# Reshaping a nanobody against a bacterial phosphohydrolase

The surface this nanobody covers on its target, a bacterial phosphohydrolase, is mostly helical. From Lys156 to Glu168, the target mixes charged side chains with the polar Gln160 and Gln164 and the nonpolar Leu161, Leu163 and Ala167. Its Glu56 and Asp60 lie alongside, with Leu153 and Ala171 in flanking loops.

Target sequence: MSWIQTYTGKAFYPLREEPGIIDIRDIAHALSLQCRFNGHCSDFYSVAQHSVHVSEVVPDAFALWGLLHDAAEAYLTDLPRPVKSHMPQFRDLEDRLLGLIMAQHQLSMPMPDEVRLADEQMLMTEARDLMEVPPMDWKIPVMPFDDMKIKPLSPKKAEQLFLQRYAELTA

Starting nanobody: EVQLVESGGGLVQAGGSLGLSCSASGLTSDDNPMGWYRQAPGKQREFVARILGDVPIRYADTVKGRFTISRDNAKNTVYLQMNSLKPEDTAVYYCSSIGSLGEIYWGQGTLVTVSS

Folding the sequences together gives this model.
């Protein structure tokens, strides 16, 4: 089987150069049902909610990039970094699909430094609030946001928030 | 069928106040996201404010401290209280919501004119 069915009922072909229709409703729904930290956080915390938070802490010029920075995971899911680093074909697919998503929104690859920095700071904030004390230093050279406490949303609420944020940035 | 109906627009002098309301019907949940946008003549539509359950309310930087969004779930109505109005606030104001399947719904808009 060379295709997957999306939430809105479309055929999507991950390995093709033109994989199919990229619909924000499919992205929001799928990301809202994918848990951060491979599910090891204390409560369900979605990639969709994470994406909204990143969009809110970057400068406005980068907000849409921040919202969409993990959007390829709606079609490919995510793998832990130690595993993904040994799968260059998967990383190439991920980058290509992200590039298509960004081009559809008149955005350019690669990821802006502002988004990358915000994503790392958000990871540290999320880990502080949702993970046990780490057994060793994560070695990420940024501090969590002091003025934010992560309160996980249900999948449905995170999906709604993602779509609302998308509307804010593309209206 | 989803309908969003704005009301309360009009002419007001700079420094004045105006309250907008938006009645929603046909939404499948009373906690669907609700928001306000505006479009000034010759400009793109821009975000003003949104409200979604217990999620922190978000305002555009240009209106923070002057505008307040609120919601009466029993009436399925969202409000926008606009204080300290400026001529730059002159626009058609649109109510919006996101439906259960991710659809974006828009009202027809209500005109707010702020005279200097």
């Amino acid at each position: 089987m060379s295709w997957i069915q999306t939430y809105t009922g479309k055929a999507f072909y991950p390995l093709r150069e033109e994989p199919g229709i990229i619909d924000i409703r499919d992205i929001a729904h799928a990301l809202s049902l994918q848990c951060r930290f491979n599910g090891h956080c204390s409560d369900f915390y979605s990639v969709a909610q994470h994406s909204v938070h990143v969009s809110e802490v970057v400068p406005d010029a980068f907000a849409l990039w921040g919202l969409l920075h993990d959007a390829a995971e709606a079609y490919l899911t995510d793998l832990p970094r130690p595993v993904k680093s040994h799968m260059p074909q998967f990383r190439d697919l991920e980058d290509r699909l992200l590039g298509l998503i960004m081009a559809q929104h008149q955005l350019s690859m690669p990821m802006p430094d502002e988004v990358r920095l915000a994503d790392e700071q958000m990871l540290m904030t999320e880990a502080r609030d949702l993970m046990e004390v780490p057994p060793m230093d994560w070695k990420i050279p940024v501090m969590p946001f002091d003025d934010m406490k992560i309160k996980p949303l249900s999948p449905k609420k995170a999906e709604q928030l993602f779509l609302q944020r998308y509307a804010e940035l593309t209206a | 069928e989803v309908q969003l109906v704005e009301s309360g627009g009009g002419l007001v002098q700079a420094g004045g106040s105006l309250g907008l309301s938006c009645s929603a019907s046909g939404l499948t949940s009373d906690d669907n996201p609700m928001g306000w946008y505006r479009q000034a003549p010759g400009k793109q539509r821009e975000f003003v404010a949104r409200i979604l359950g217990d999620v922190p309310i978000r305002y555009a930087d240009t209106v923070k401290g002057r505008f307040t969004i609120s919601r009466d779930n029993a009436k399925n109505t969202v409000y926008l209280q606009m204080n300290s109005l400026k001529p730059e606030d002159t626009a058609v104001y649109y109510c919006s919501s996101i439906g259960s399947l991710g659809e974006i719904y828009w009202g027809q808009g209500t005109l707010v004119t702020v005279s200097s």

Numbering runs sequentially along each chain, without an antibody scheme. Every structure and outcome here is computed, and none is measured. Each variant mutates the nanobody and is compared with the current lead, initially the starting design.

## L52F and R58K

What do an aromatic ring and a different positive side chain do in CDR2? Leu52 rests against target Lys157, Gln160 and Leu161, while Arg58 forms a salt bridge with target Glu168 near the like-charged Arg165.

The variant is predicted to bind more tightly and becomes the current lead. Phe52 keeps the same partners and may cover them more fully. Lys58 trades the salt bridge for contact with target Glu56, still near Arg165. Either mutation could be responsible.

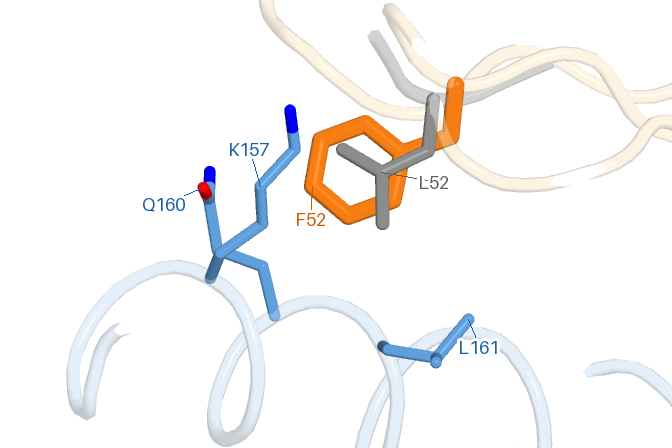
L52F beside target Lys157, Gln160 and Leu161, with the old side chain gray, the new one orange and target residues blue. Throughout, dashed lines are the polar contacts of just the one model drawn; the text goes by what most predictions agree on, which may be fewer bonds.

## L101P and G102D

How does CDR3 take a proline and an acid? Leu101 and Gly102 both graze target Arg25, and Gly102 also brushes Leu163.

The pair is expected to hurt and is dropped. Pro101 finds no lasting partner, while Asp102 meets Arg25 but sits near the target's negative Glu159. Charge repulsion or a stiffer loop could explain the result.

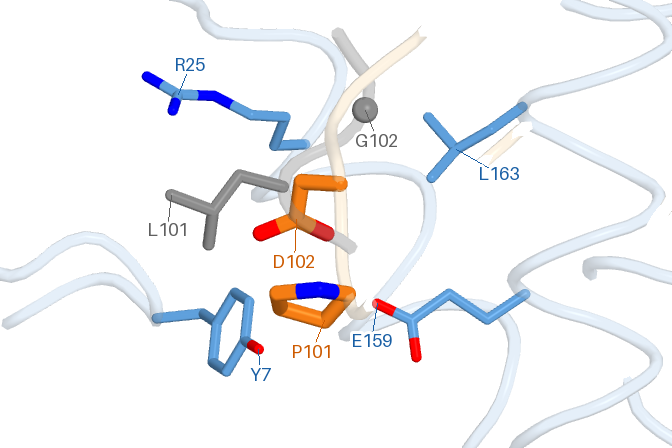
G102D and L101P with target Tyr7, Arg25, Glu159 and Leu163.

## V55I and K58Y

What about bulkier side chains in CDR2? Val55 lies against target Leu153 and Leu161, and Lys58 against target Glu56.

The mutations are predicted to be tolerated, with no clear gain, so the lead stays. The nanobody adopts a different pose, however. Ile55 meets target Met148 and Lys149, while Tyr58 hydrogen-bonds to His53 and contacts Glu56, Val57 and Met148. The tie therefore says little about their fit in the original pose.

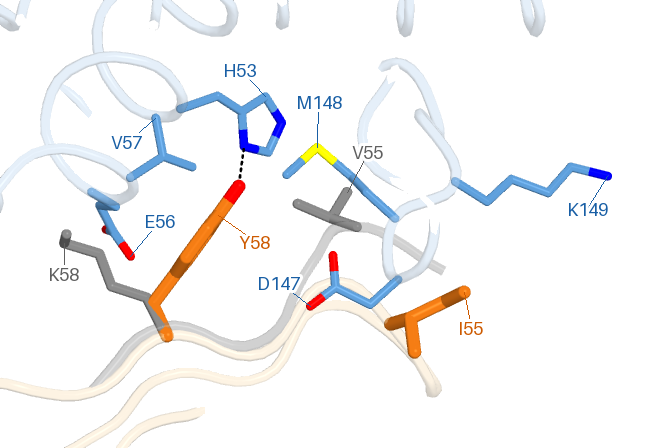
K58Y and V55I near target His53, Glu56, Met148 and Lys149, with the old binder laid onto the new pose.

## D31R and G102L

What follows a charge reversal in CDR1 and a leucine in CDR3? Asp31 skims target Gln160, and Gly102 skims target Arg25 and Leu163.

This variant is predicted to bind much more weakly and is discarded. Arg31 remains peripheral, while Leu102 presses against target Glu159, Gln160 and Leu163. Nanobody Asp54 loses its salt bridge to target Lys157, so the added bulk may disturb the fit elsewhere.

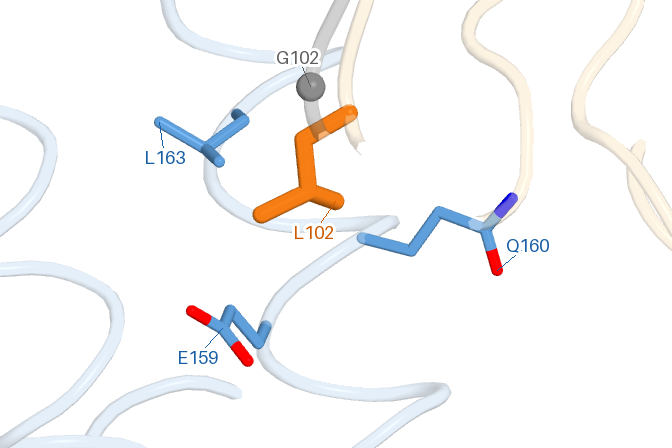
G102L with target Glu159, Gln160 and Leu163, the old binder laid onto the new pose.

## I98R and L101Y

How do arginine and tyrosine fare in CDR3? Ile98 sits against target Leu163 and Gln164, and Leu101 just reaches target Arg25.

The combination is predicted to be very damaging and is not kept. Arg98 retains both neighbors and hydrogen-bonds to the Leu163 backbone, while Tyr101 makes no stable contact. One hydrogen bond may not repay the cost of placing a charge against leucine.

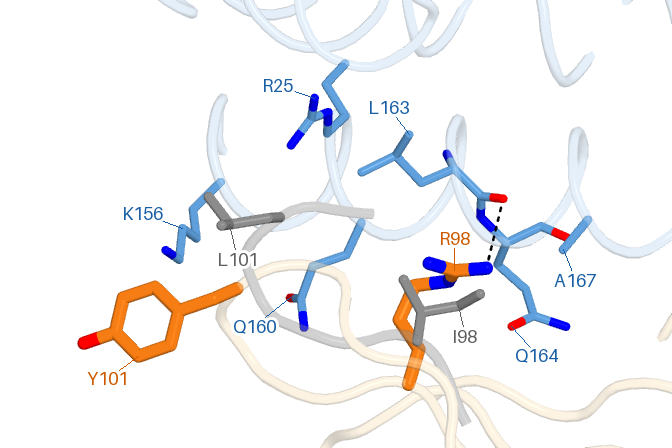
I98R and L101Y with target residues including Arg25, Leu163 and Gln164.

## S100D and L101G

What happens when CDR3 gains an acid and sheds a side chain? Ser100 has no regular partner, and Leu101 only brushes target Arg25.

The change is expected to help, and this variant becomes the current lead. Asp100 lightly touches target Lys156 and Gln160, Gly101 stays by Arg25, and nanobody Lys58 loses contact with target Glu56. These contacts explain little, though attraction to Lys156 or a freer backbone could contribute.

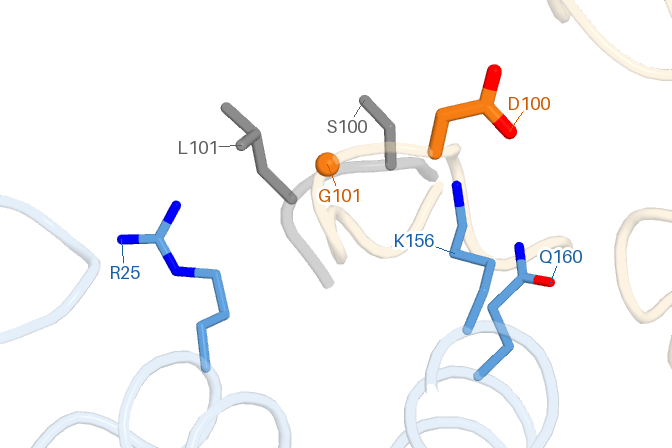
S100D and L101G with target Arg25, Lys156 and Gln160.

## R50L and D54E

What comes of removing one CDR2 charge and extending another? Arg50 forms salt bridges with target Glu56 and Glu168 and leans on Gln164. Asp54 pairs with target Lys157.

Predicted binding is far weaker, and the lead stands. The variant has no reliable modelled placement, so its contacts cannot be read. Leucine's inability to pair with the glutamates is a likely cause, although D54E may contribute.

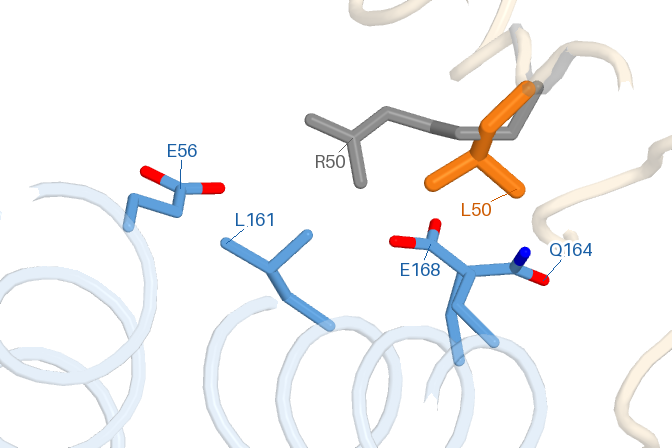
R50L with target Glu56, Leu161, Gln164 and Glu168, the variant laid onto the earlier design's pose.

## R50Y and F52L

What if the aromatic ring sits at position 50 instead of 52? Arg50 links target Glu56 and Glu168, while Phe52 covers target Lys157, Gln160 and Leu161.

The swap is expected to hurt badly and is dropped. Again, the position on the target is uncertain. Because the starting design accommodates Leu52, suspicion falls mainly on losing Arg50's positive charge.

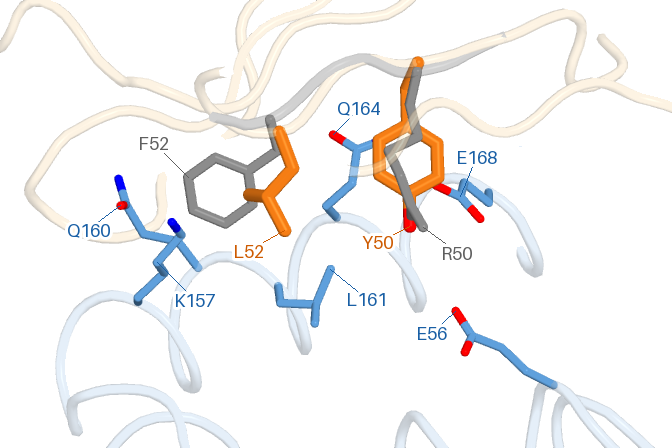
R50Y and F52L with target residues including Glu56, Leu161 and Glu168, the variant laid onto the earlier design's pose.

## S29V and I104L

What do two modest changes at the margins do? Ser29 in CDR1 has no consistent target contact, and Ile104 in CDR3 grazes target Ala167.

They are predicted to be advantageous, and both enter the current lead. Val29 remains unengaged, but Leu104 settles against Ala167. Nanobody Ile98 now rests on target Gln160, to which Gly99's backbone gains a hydrogen bond, while Asp54 loses its salt bridge. Leucine's different branching may seat CDR3 better, though its effect is not isolated.

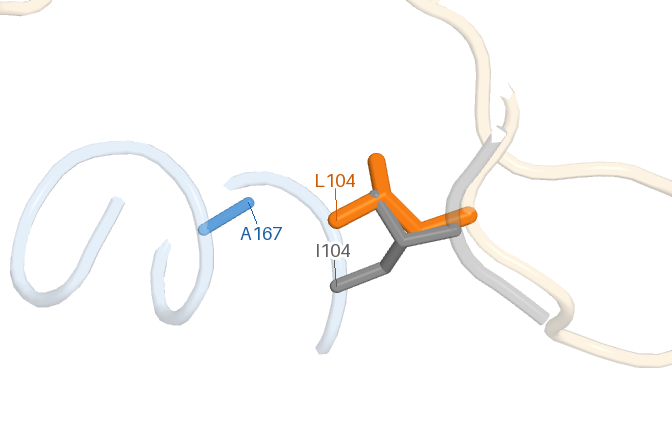
I104L beside target Ala167.

## G102E and L104K

How do opposite charges fare in CDR3? Gly102 brushes target Leu163, and Leu104 rests on target Ala167.

The variant is predicted to bind far more weakly and is set aside. Glu102 gains a salt bridge to target Arg25, and Lys104 still touches Ala167. But nanobody Tyr37 and Ile98 lose hydrogen bonds to target Glu168 and Gln160, respectively. Lysine may suit this nonpolar spot poorly, or position 102 may need glycine's flexibility.

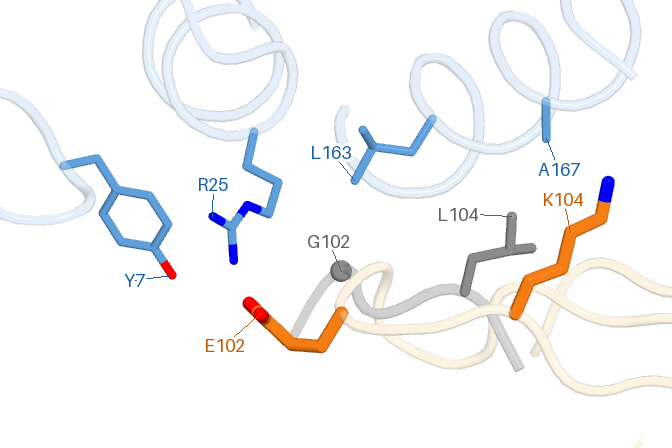
L104K and G102E with target Tyr7, Arg25, Leu163 and Ala167.

## P33Q and K58W

What do glutamine in CDR1 and tryptophan in CDR2 bring? Pro33 nestles against target Gln160 and Gln164, and Lys58 now lies along target Arg165.

The pair is predicted to be highly damaging, leaving the lead unchanged. Trp58 contacts target Arg165 and Glu168, but the pose shifts and Gln33 only skims Leu153, Lys157 and Leu161. Nanobody Tyr37 leaves target Ala167 and Ala171. Either larger side chain could be displacing the binder.

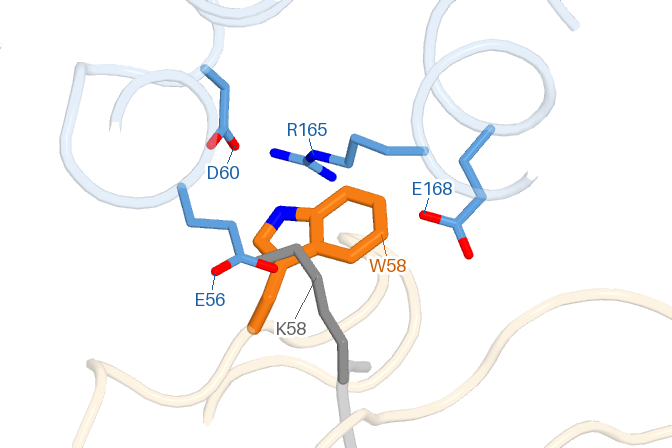
K58W with target Glu56, Asp60, Arg165 and Glu168.

## N32Y and V55N

What if CDR1 gains a ring while CDR2 becomes more polar? Asn32 grazes target Gln160, and Val55 contacts target Leu153 and Leu161.

This is expected to hurt considerably and is not carried forward. Tyr32 stays peripheral, and Asn55 keeps only Leu153, plausibly because an amide suits the leucines poorly. Nanobody Asp31 gains a salt bridge to target Lys157, but Ile98 and Gly99 lose their hydrogen bonds to Gln160.

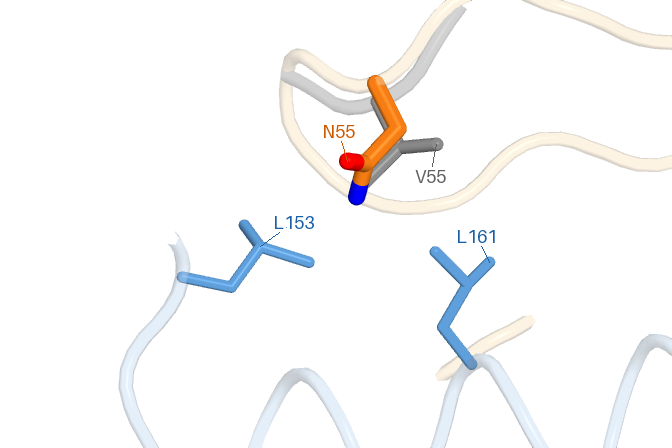
V55N with target Leu153 and Leu161.

## F52L and D100S

What happens when two positions revert to their starting residues? Phe52 covers target Lys157, Gln160 and Leu161, while Asp100 lightly touches target Lys156 and Gln160.

The variant is predicted to bind much more weakly, so Phe52 and Asp100 stay. Leu52 keeps the same neighbors and Ser100 brushes only Lys156, while nanobody Gly99 loses its hydrogen bond to Gln160. The ring, the acid or both probably help seat the loops.

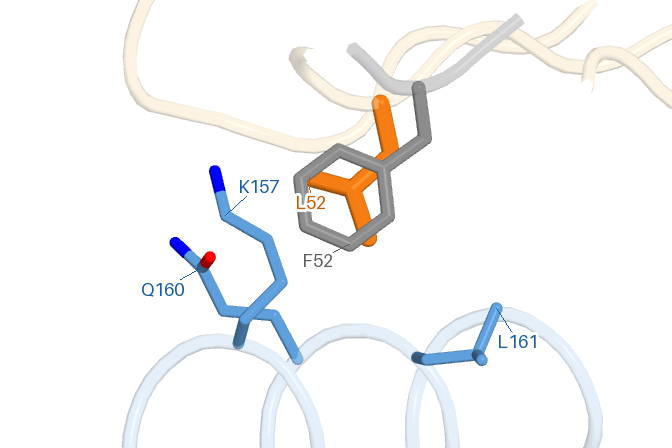
F52L with target Lys157, Gln160 and Leu161.

## N32T and F52T

How does threonine fare in both CDR1 and CDR2? Asn32 sits at the edge of target Gln160, and Phe52 spans target Lys157, Gln160 and Leu161.

The mutations are predicted to be severely damaging and are dropped. No dependable pose emerges. A small polar residue at 52 would probably leave much of that patch uncovered.

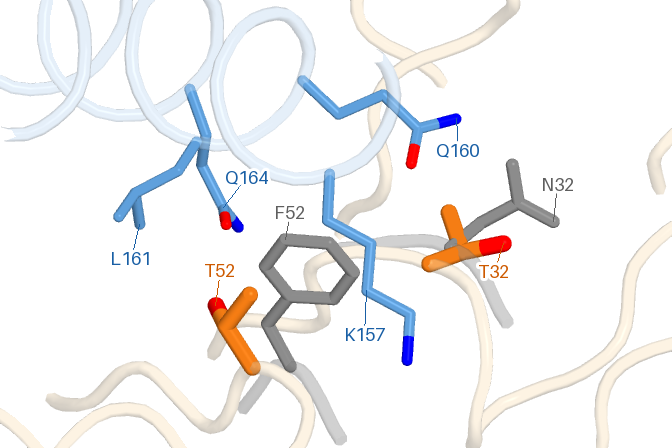
F52T and N32T with target Lys157, Gln160, Leu161 and Gln164.

## P33Q and G99S

What about polar side chains in place of proline and glycine? Pro33 contacts target Gln160 and Gln164, and Gly99's backbone hydrogen-bonds to Gln160.

Predicted binding falls sharply, and the lead holds. The placement is too uncertain to interpret. Both original residues have unusual backbone preferences, so either mutation could reshape a loop beside Gln160.

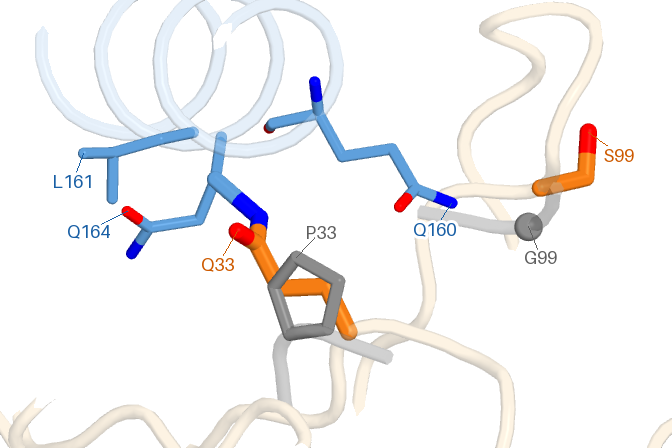
P33Q and G99S with target Gln160, Leu161 and Gln164.

## F52E and E103D

What do an added acid in CDR2 and a shorter one in CDR3 do? Phe52 lies over target Lys157, Gln160 and Leu161, while Glu103 has no fixed partner.

The pair is expected to hurt greatly and is discarded. The pose shifts, and although Asp103 forms a salt bridge with target Arg25, Glu52 retains only Leu161. A carboxylate is probably a poor substitute for a ring against leucine.

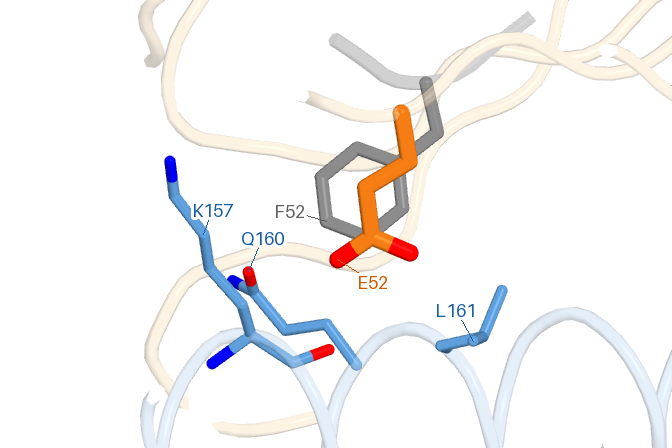
F52E with target Lys157, Gln160 and Leu161.

## N32E and P33S

How does a more polar CDR1 meet the target's glutamines? Asn32 skims target Gln160, and Pro33 rests against it and Gln164.

The variant is predicted to bind far more weakly and is not kept. Glu32 hydrogen-bonds to Gln160 and Ser33 to Gln164, but nanobody Gly99 loses its bond to Gln160. As with the P33Q variants, losing proline's compact, rigid ring may be the cost.

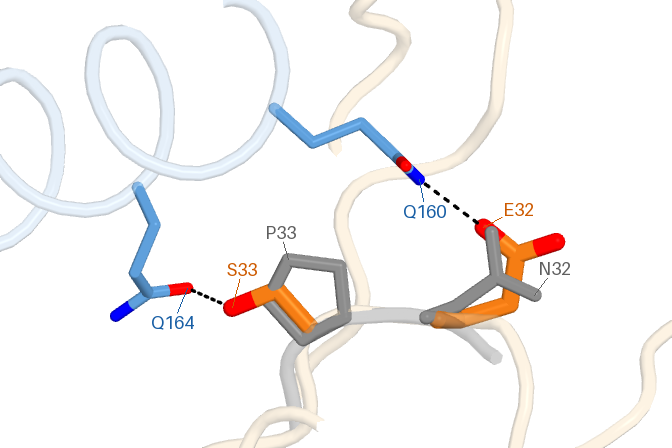
P33S and N32E with target Gln160 and Gln164.

## T28S and I57P

Do changes away from the contact surface matter? Neither Thr28 in CDR1 nor Ile57 in CDR2 regularly touches the target.

They are predicted to be tolerated but leave binding about the same, so the lead is retained. Both new residues stay clear of the target, which may explain the tie, although nanobody Tyr37 slips off target Ala171 and Val55 off Leu161.

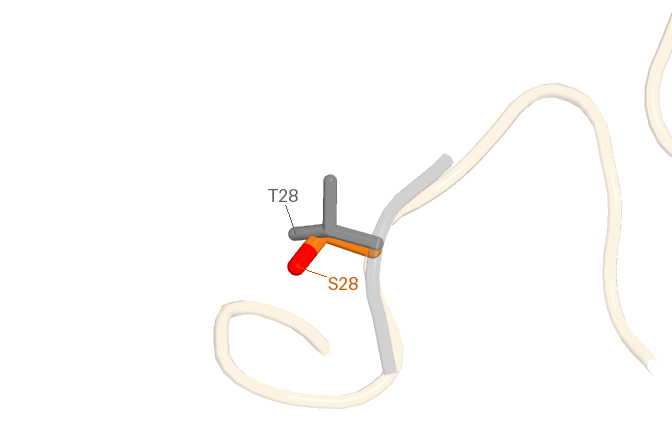
T28S, with no target residue close enough to be drawn.

## What this target wants from a binder

The best design carries S29V, L52F, R58K, S100D, L101G and I104L. It has a confidently modelled interface and is predicted to bind far more tightly than the starting nanobody.

Final nanobody: EVQLVESGGGLVQAGGSLGLSCSASGLTVDDNPMGWYRQAPGKQREFVARIFGDVPIKYADTVKGRFTISRDNAKNTVYLQMNSLKPEDTAVYYCSSIGDGGELYWGQGTLVTVSS

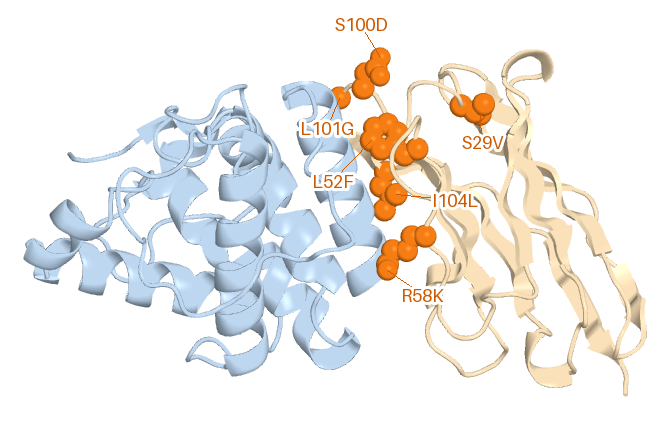
The final complex, with the target pale blue, the binder pale orange and side chains that differ from the start as orange spheres.

Because the mutations come in pairs, preferences at single positions are inferences. The predictions favor a positive Arg50 between target Glu56 and Glu168, an aromatic Phe52 over target Lys157, Gln160 and Leu161, and a compact Pro33 against target Gln160 and Gln164.

They also favor nonpolar side chains facing the target's leucines and alanines: Val55 at Leu153 and Leu161, Ile98 at Leu163, and Leu104 at Ala167. The nanobody's framework residues Tyr37, Phe47 and Trp106, never mutated here, cover the target from Ala167 to Ala171. In CDR3, the favored loop has an acid at 100 and glycines at 99, 101 and 102, with the backbones of Ile98 and Gly99 bonding to target Gln160.

The predictions argue against removing Arg50 or Pro33, putting polar or charged groups on those nonpolar contacts, and adding bulk at 102. In these models, a new salt bridge or hydrogen bond is no guarantee of progress, especially when it costs the existing fit along the helix.